# A minibinder against DinB: a hydrophobic patch among mixed charges

The chosen site on the bacterial damage-inducible protein DinB posed a problem of mixed chemistry. A hydrophobic patch lay among both acidic and basic side chains, so a binder had to cover nonpolar surface while accommodating charges of either sign.

Target sequence: MATRQQLQQLFQFDLWSARKLTDTLLASSDFPEKAACFAFLSHIVNVQKHWFQRVVIIDLEPVDTWHEYEPGSLKRKARESAQLWIDLIGDHEVDLSAMISHRSSSGEERFLPIEEVCRHLIVHGQHHRAQVALMLGKGGVKAPKVDFNHFSQAEGVRRFYS

Starting minibinder, 69 residues: EVELDEEEEEELDREVSAVVKEIMEAYGGKLFPELDLSRGRRRVLLKAILRMEYGEIMRKEKAARLAAQ

Structure prediction before any mutation:
Amino acid sequence: MATRQQLQQLFQFDLWSARKLTDTLLASSDFPEKAACFAFLSHIVNVQKHWFQRVVIIDLEPVDTWHEYEPGSLKRKARESAQLWIDLIGDHEVDLSAMISHRSSSGEERFLPIEEVCRHLIVHGQHHRAQVALMLGKGGVKAPKVDFNHFSQAEGVRRFYS
Amino acid sequence: EVELDEEEEEELDREVSAVVKEIMEAYGGKLFPELDLSRGRRRVLLKAILRMEYGEIMRKEKAARLAAQ
Repeated sequence: MATRQQLQQLFQFDLWSARKLTDTLLASSDFPEKAACFAFLSHIVNVQKHWFQRVVIIDLEPVDTWHEYEPGSLKRKARESAQLWIDLIGDHEVDLSAMISHRSSSGEERFLPIEEVCRHLIVHGQHHRAQVALMLGKGGVKAPKVDFNHFSQAEGVRRFYS
Repeated sequence: EVELDEEEEEELDREVSAVVKEIMEAYGGKLFPELDLSRGRRRVLLKAILRMEYGEIMRKEKAARLAAQ
């Protein structure tokens, strides 16, 4: 119960931060790294989609994890992806300890539990959003605050951990 | 691109959840017979498909209403 709710909150944060960065990019003037920013935001969604397919449909064609969505579609794609994971985590008949196969870059088959996939997706997303924030700064654009503490404050100062 | 607001997202979730419940009750063990999925994963996949379809319908209807203004 608590672990599921905590993971769901992390995907709500993922969506919130994706929306904030996407809106900042859409409103910004052009700068050299702008296309790369959108590419990284698309990549976060594609990796979430790749792993979702591994959980529910294991024989689909591989997701192109670097596929670039139209900038105007990106918020919707991020919402759809985050909601898939929120629903999966919230389904009490989905065993979060169940093992999912993954083929490493070396070609070796690896297995990890669904809850570990969730944590990977959140850490992976935050990693690339930090890259986006740096690129915004290089472009002279003030990056929005997208850390988890700021998300927690924006939710009406709710203190889930205190 | 047209987005759903929070109230519309809640309506989408309620509608999809109700349809998922009905289909799982009637056909749960028969869904996606070619896939080796547990019952929970079948429900998750079904909900994902329906959310995409119903969400598209809701967004198209909203876009039409806005264009008519």

All structures were models, and computation rather than experiment decided whether a swap strengthened, weakened or maintained binding. Each variant was built on and compared with the template, meaning the best design up to that point.

In the starting model, the binder's second helix laid Val44, Leu45 and Ala48 on the target's patch of Phe52, Val56, Ile57 and Leu88. Basic residues on that helix met the target's Asp87, Asp91 and Glu93, while glutamates near the binder's N-terminus faced the target's Arg76 and Arg79.

## The middle of the second helix

The first variant combined Arg43 to Leu with Leu45 to Tyr, and its predicted affinity was far lower. Arg43 had formed salt bridges with the target's Asp91 and Glu93, whereas leucine found no lasting partner. Leu45 had rested on the target's Val56 and Ile57. The tyrosine lay against Phe52, Val56 and Leu88 and hydrogen-bonded to Asp91, but with the binder in a different pose. Lost charge pairing or added bulk could have been responsible, and the template was kept.

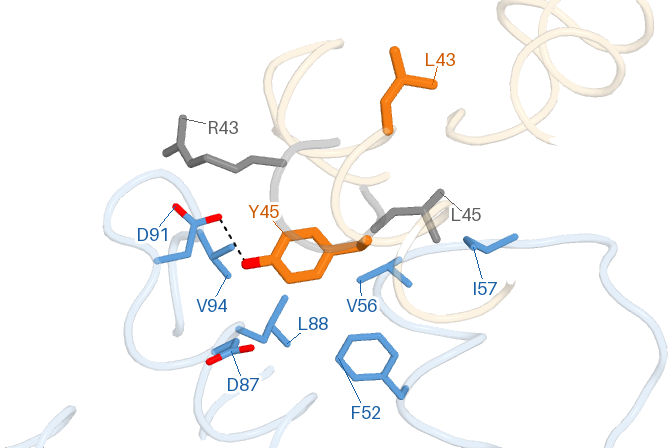
Arg43 to Leu and Leu45 to Tyr near the target's Phe52, Val56, Ile57, Leu88 and Asp91, with old side chains in gray, new ones in orange and target residues in blue. These views use one predicted model apiece and draw its polar contacts as dashes; the discussion ignores those that don't recur across predictions.

## The first helix

Asp13 to Glu was predicted to stabilize the complex. Both the old and the new side chain sat near the target's Asp87, an acid facing an acid, so the contacts did not explain the gain. Glutamate generally suits a helix better than aspartate, which may have helped. This variant became the template.

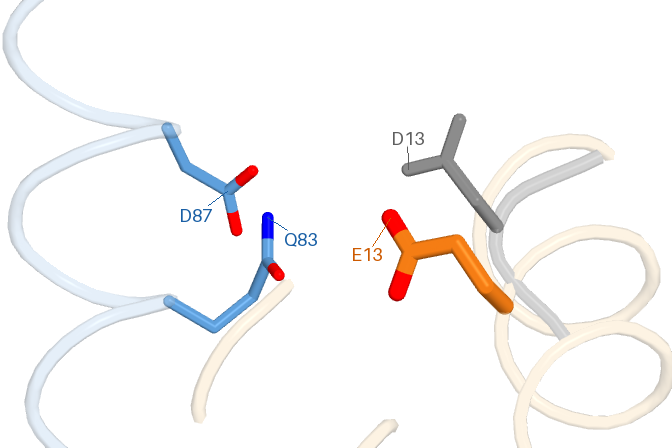
Asp13 to Glu, with the target's Gln83 and Asp87.

With Glu9 to Ile, predicted affinity was higher. The glutamate had lain against the target's Arg79, and isoleucine kept that contact without a charge. Arginine has a hydrocarbon stretch below its charged tip, and a nonpolar neighbor plausibly covered it better. The binder's Glu13 also no longer sat close to the target's Asp87. Ile9 was carried forward alongside Glu13.

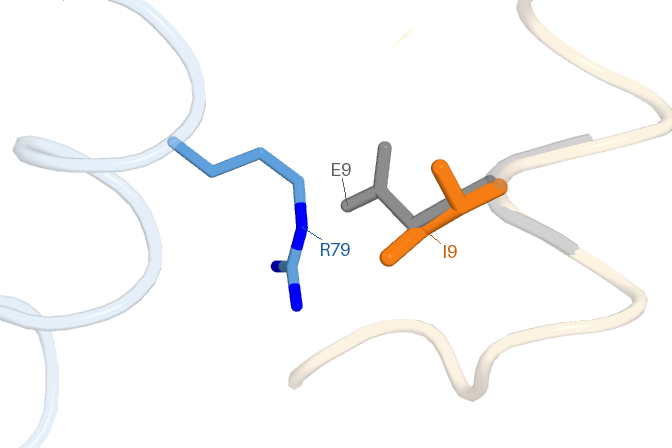
Glu9 to Ile, beside the target's Arg79.

## The connecting loop and the acidic rim

Leu35 to Phe, made together with Lys47 to Gln, was predicted to destabilize the complex severely. In the binder's loop, Leu35 had only grazed the target's Val56 and Ile57, and phenylalanine settled against Ile57. On the second helix, Lys47 had formed a salt bridge with the target's Asp87, which neutral glutamine scarcely reached. The binder's Leu45 also came off Val56. The missing charge was a plausible cause, though the swaps were not separated, and neither was kept.

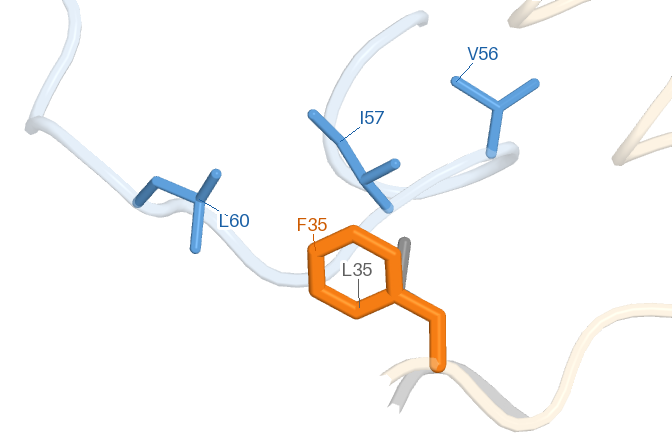
Leu35 to Phe, with the target's Val56, Ile57 and Leu60.

Pro33 to Glu gave a far lower predicted affinity and was dropped. This loop proline had made no persistent contact with DinB, yet without it the binder could not be placed reliably. Proline restricts the backbone, so it may have shaped the loop leading into the second helix.

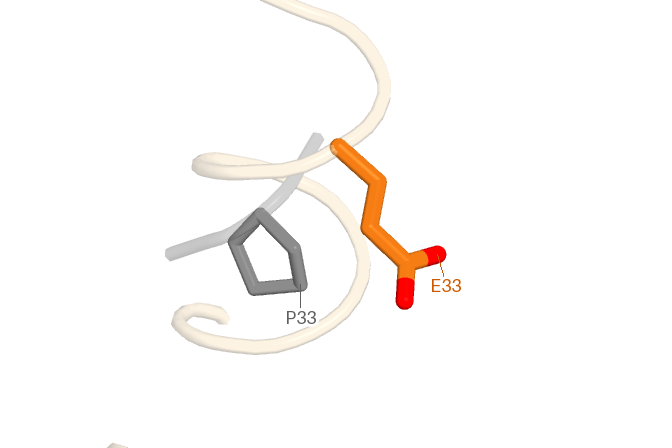
Pro33 to Glu, with no target residue near enough to be drawn.

Predicted affinity was also much lower for Arg39 to Asp. At the start of the second helix, the arginine had lain along the target's Glu93 and paired with its charge. Aspartate held no contact, and the binder's Leu37 lost touch with the target's Ile57. The reversal probably traded attraction for repulsion, and Arg39 stayed.

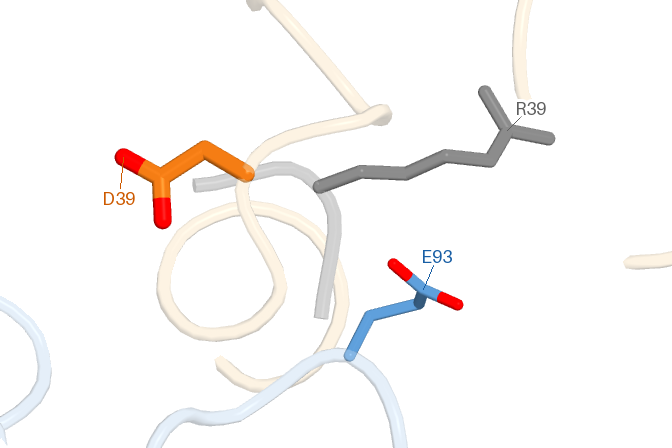
Arg39 to Asp, beside the target's Glu93.

Arg51 to Gln was predicted to destabilize the complex greatly. In the template, this second-helix arginine leaned on the target's Gln83 and formed a salt bridge with Asp87. Glutamine, shorter and uncharged, did neither, and the binder's Leu45 slipped off the target's Val56. Reach and charge both seemed useful here, and the swap was set aside.

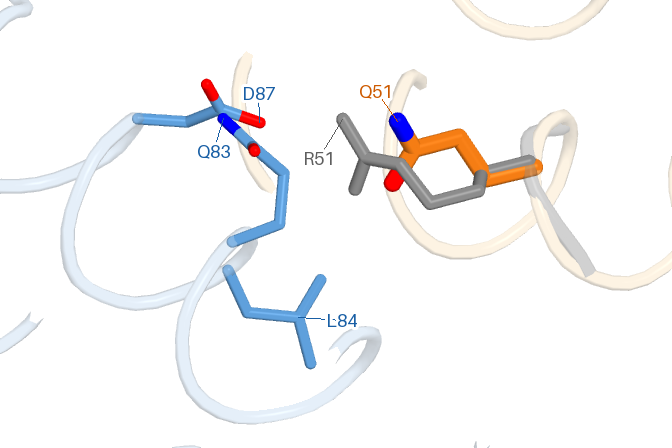
Arg51 to Gln, with the target's Gln83, Leu84 and Asp87.

Back on the first helix, Glu13 to Arg left predicted affinity far lower. The glutamate had only brushed the target's Gln83, and arginine made no stable contact, even with Asp87 in the vicinity. Elsewhere, the binder's Lys47 lost its salt bridge to Asp87, and Leu45 replaced Leu37 against the target's Ile57. Another positive charge may have disturbed the basic residues of the second helix. Glu13 remained.

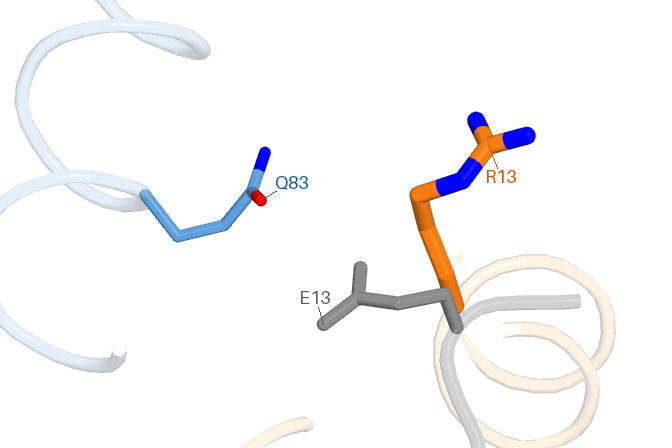
Glu13 to Arg, near the target's Gln83.

The variant pairing Leu35 to Glu with Arg39 to His had a much lower predicted affinity and was not kept. Its placement on DinB was too uncertain for new contacts to be read. It put an acid where leucine had skirted the target's Val56 and Ile57, and a short, mostly neutral ring where arginine had paired with Glu93. Either could have contributed.

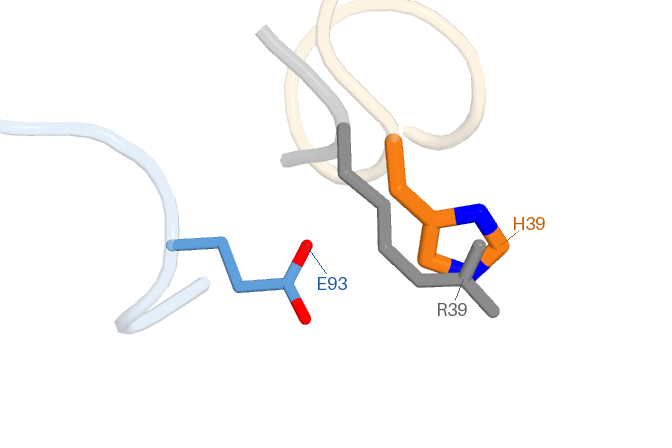
Arg39 to His, with the target's Glu93.

Together, Leu45 to Phe and Lys47 to Ile were predicted to destabilize the complex strongly. Leu45 lay on the target's Val56 and Ile58 in the template, while phenylalanine met Val56 and Ile57. Isoleucine hardly reached the target's Asp87 and could not replace the lysine's salt bridge. The binder's Ala48 gained contact with the target's Leu84, but its Glu6 parted from Arg79 and its Arg51 from Gln83. The interface appeared to have shifted, with neither swap identifiable as the cause, and the template stood.

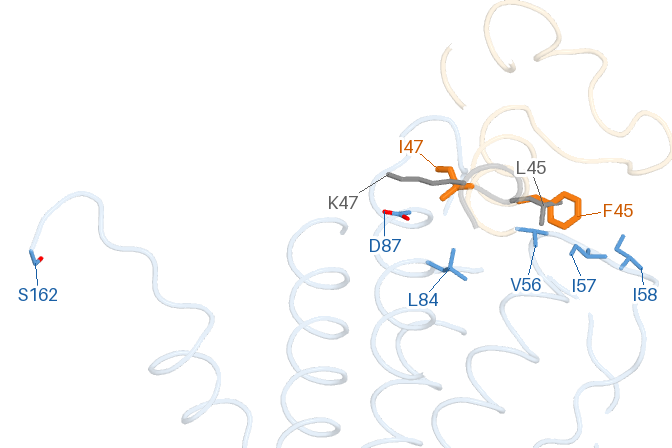
Leu45 to Phe and Lys47 to Ile, with the target's Val56, Ile57, Ile58, Leu84 and Asp87.

Arg43 to His, on its own, lowered predicted affinity sharply and was discarded. No dependable binding arrangement emerged. Histidine is shorter than arginine and largely uncharged at neutral pH, so it probably could not pair with the target's Asp91 and Glu93. That reading also fitted the earlier variant carrying leucine here.

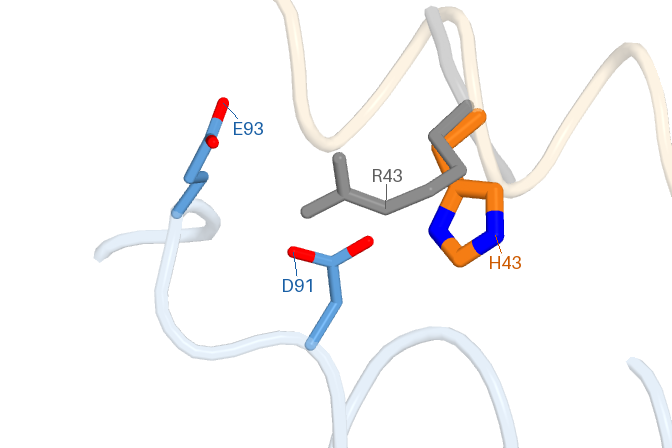
Arg43 to His, with the target's Asp91 and Glu93.

## Around the hydrophobic patch

For Leu37 to Ala, predicted affinity was lower, though the drop was smaller than in the preceding variant. The loop leucine had covered the target's Val56 and Ile57, whereas alanine only skimmed Val56. The binder's Ser38 gained a hydrogen bond to the backbone of the target's Glu93, but its Arg41 no longer lay against Val55 and its Glu6 lost the salt bridge to Arg79. A methyl group was apparently too small to cover this edge of the patch, so Leu37 was retained.

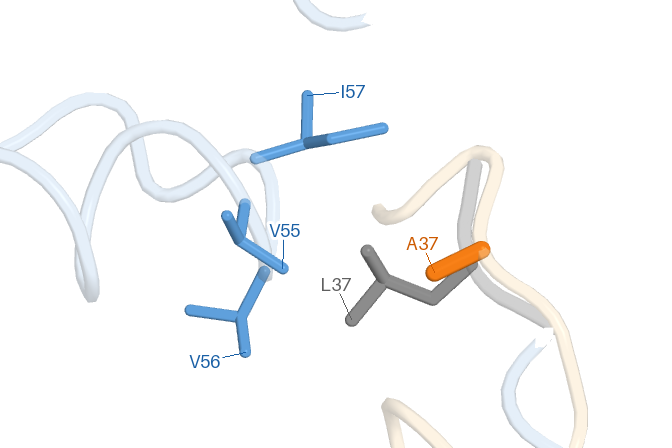
Leu37 to Ala, with the target's Val55, Val56 and Ile57.

Leu45 to Gln was predicted to destabilize the complex by a wide margin. Glutamine still touched the target's Ile58, and it hydrogen-bonded to the backbone of Val56 and Ile57. Farther off, the binder's Arg41 reached the target's Val94 and its Arg59 paired with Glu80, but the Glu6 and Lys47 salt bridges were lost, as was the contact of Arg51 with the target's Gln83. The new hydrogen bonds probably did not repay the cost of placing an amide on nonpolar surface. The template kept Leu45.

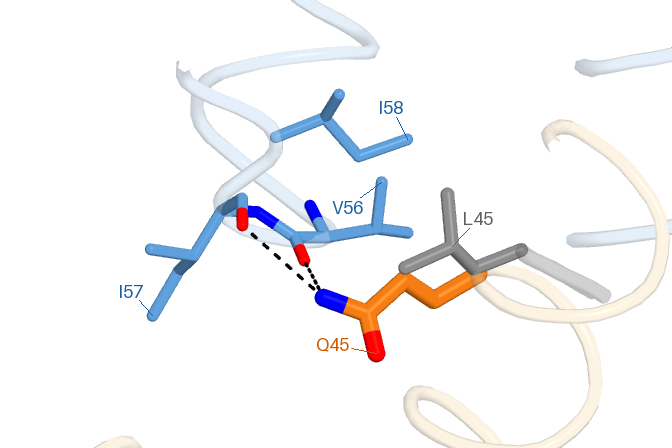
Leu45 to Gln, with the target's Val56, Ile57 and Ile58.

Combining Leu45 to Phe with Arg51 to Lys gave a far lower predicted affinity. Phenylalanine again met the target's Val56 and Ile57 rather than Ile58. Lysine preserved the salt bridge to the target's Asp87 but not the contact with Gln83. The binder's Arg59 paired with the target's Glu80, while its Glu13 came close to the similarly charged Asp87. Conserving hydrophobicity and charge was not enough, which suggested that shape mattered at one or both positions. Neither swap was adopted.

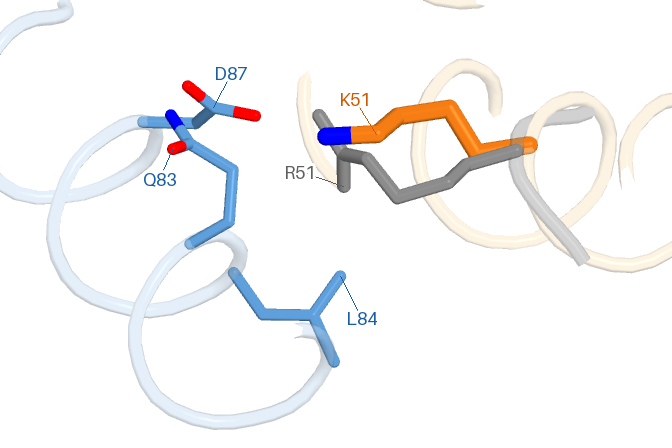
Arg51 to Lys, with the target's Gln83, Leu84 and Asp87.

## The basic edge

Glu3 to Gln, near the binder's N-terminus, left predicted affinity essentially unchanged. Glu3 had rested against the target's Arg76 and formed a salt bridge with it. Glutamine instead hydrogen-bonded to the backbone of the target's Gly72, and the binder's Glu1 gained a hydrogen bond and close contact with Ser73. This presumably flexible end seemed able to trade one polar contact for another. The template retained Glu3.

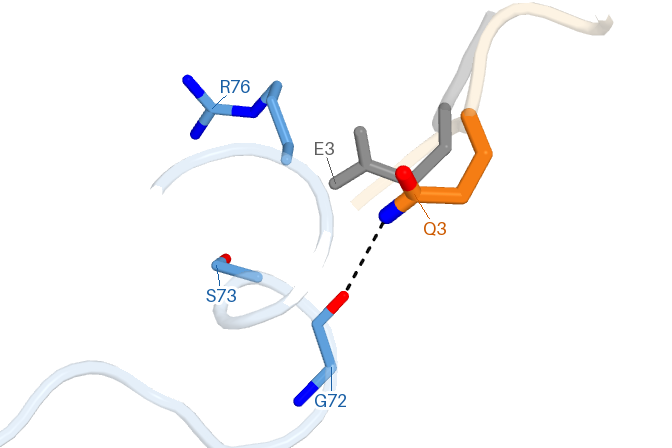
Glu3 to Gln, with the target's Gly72, Ser73 and Arg76.

Late in the second helix, Arg59 to Leu was predicted to destabilize the complex heavily. Arg59 had lain against the target's Arg76 despite their shared charge. Leucine kept the contact without the repulsion, and the binder's Glu56 gained a salt bridge to Arg76, so the local contacts did not account for the result. More distantly, the binder's Glu6 lost the target's Arg79 and its Leu37 lost Ile57, hinting at a wider shift. Arg59 stayed in place.

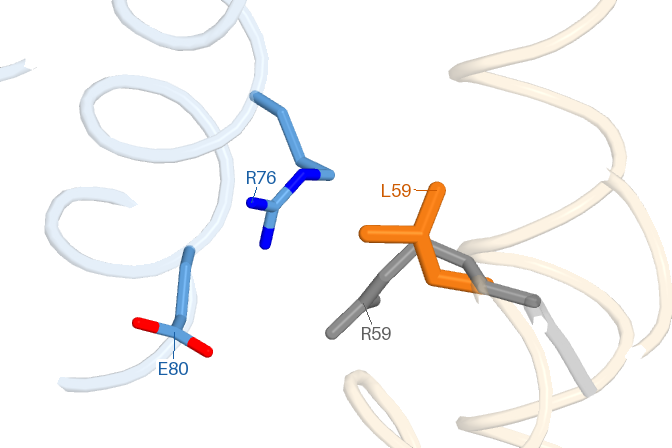
Arg59 to Leu, with the target's Arg76 and Glu80.

On the first helix, Ile9 to Trp with Ser17 to Asp gave a higher predicted affinity. Isoleucine had touched the target's Arg79, while tryptophan extended across both Arg76 and Arg79. An indole ring offers broad nonpolar surface and can attract cations, which would suit these arginines. Position 17 had no regular contact with DinB before or after. The tryptophan offered the more visible explanation, but an indirect contribution from Asp17 could not be excluded. Both swaps were kept.

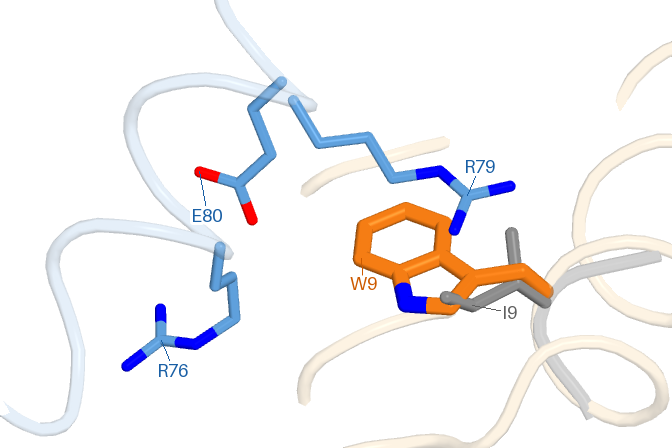
Ile9 to Trp, with the target's Arg76, Arg79 and Glu80.

## The resulting complex

That last variant was the best overall, differing from the start by Glu9 to Trp, Asp13 to Glu and Ser17 to Asp, all on the first helix. Its predicted affinity was far higher than that of the starting design, and its interface was modelled with confidence.

Final sequence: EVELDEEEWEELEREVDAVVKEIMEAYGGKLFPELDLSRGRRRVLLKAILRMEYGEIMRKEKAARLAAQ

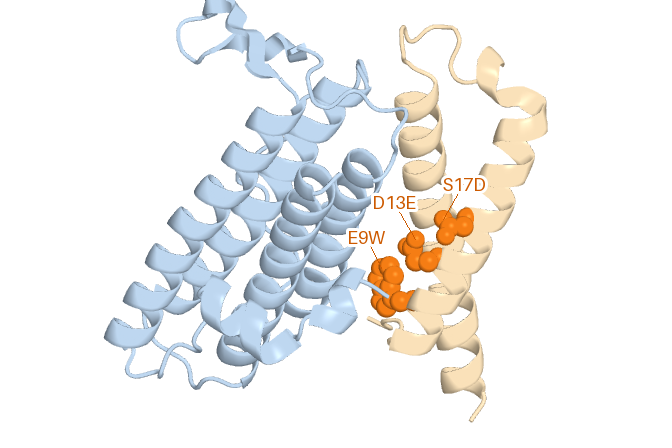
The whole final complex, with the target in pale blue, the binder in pale orange and the side chains that differ from the start as orange spheres.

## What the DinB site wanted

On the target's hydrophobic patch, the predictions favored aliphatic side chains, with the binder's Leu37 and Leu45 covering Val56, Ile57 and Ile58. Its Val44 and Ala48 sat on the target's Phe52, and its Arg41 hydrogen-bonded to the backbone of Val55, though these three were never varied.

Along the acidic rim, the predictions favored long, positively charged side chains: the binder's Arg39 for the target's Glu93, Arg43 for Asp91 and Glu93, and Lys47 and Arg51 for Asp87. The evidence for Lys47 came only from paired swaps.

Against the target's Arg76 and Arg79, they favored a nonpolar residue at binder position 9, with tryptophan in the best design and Glu6 supplying a salt bridge nearby. Position 13 did best with glutamate, and position 3 accepted glutamate or glutamine.

The predictions argued against removing the rim's charge pairs, shrinking Leu37 or making Leu45 polar. Aromatic rings at position 45 also fared poorly, although always alongside another swap. They further favored keeping Pro33 and Arg59 and avoiding arginine at position 13, none of which the binder's direct contacts alone would have suggested.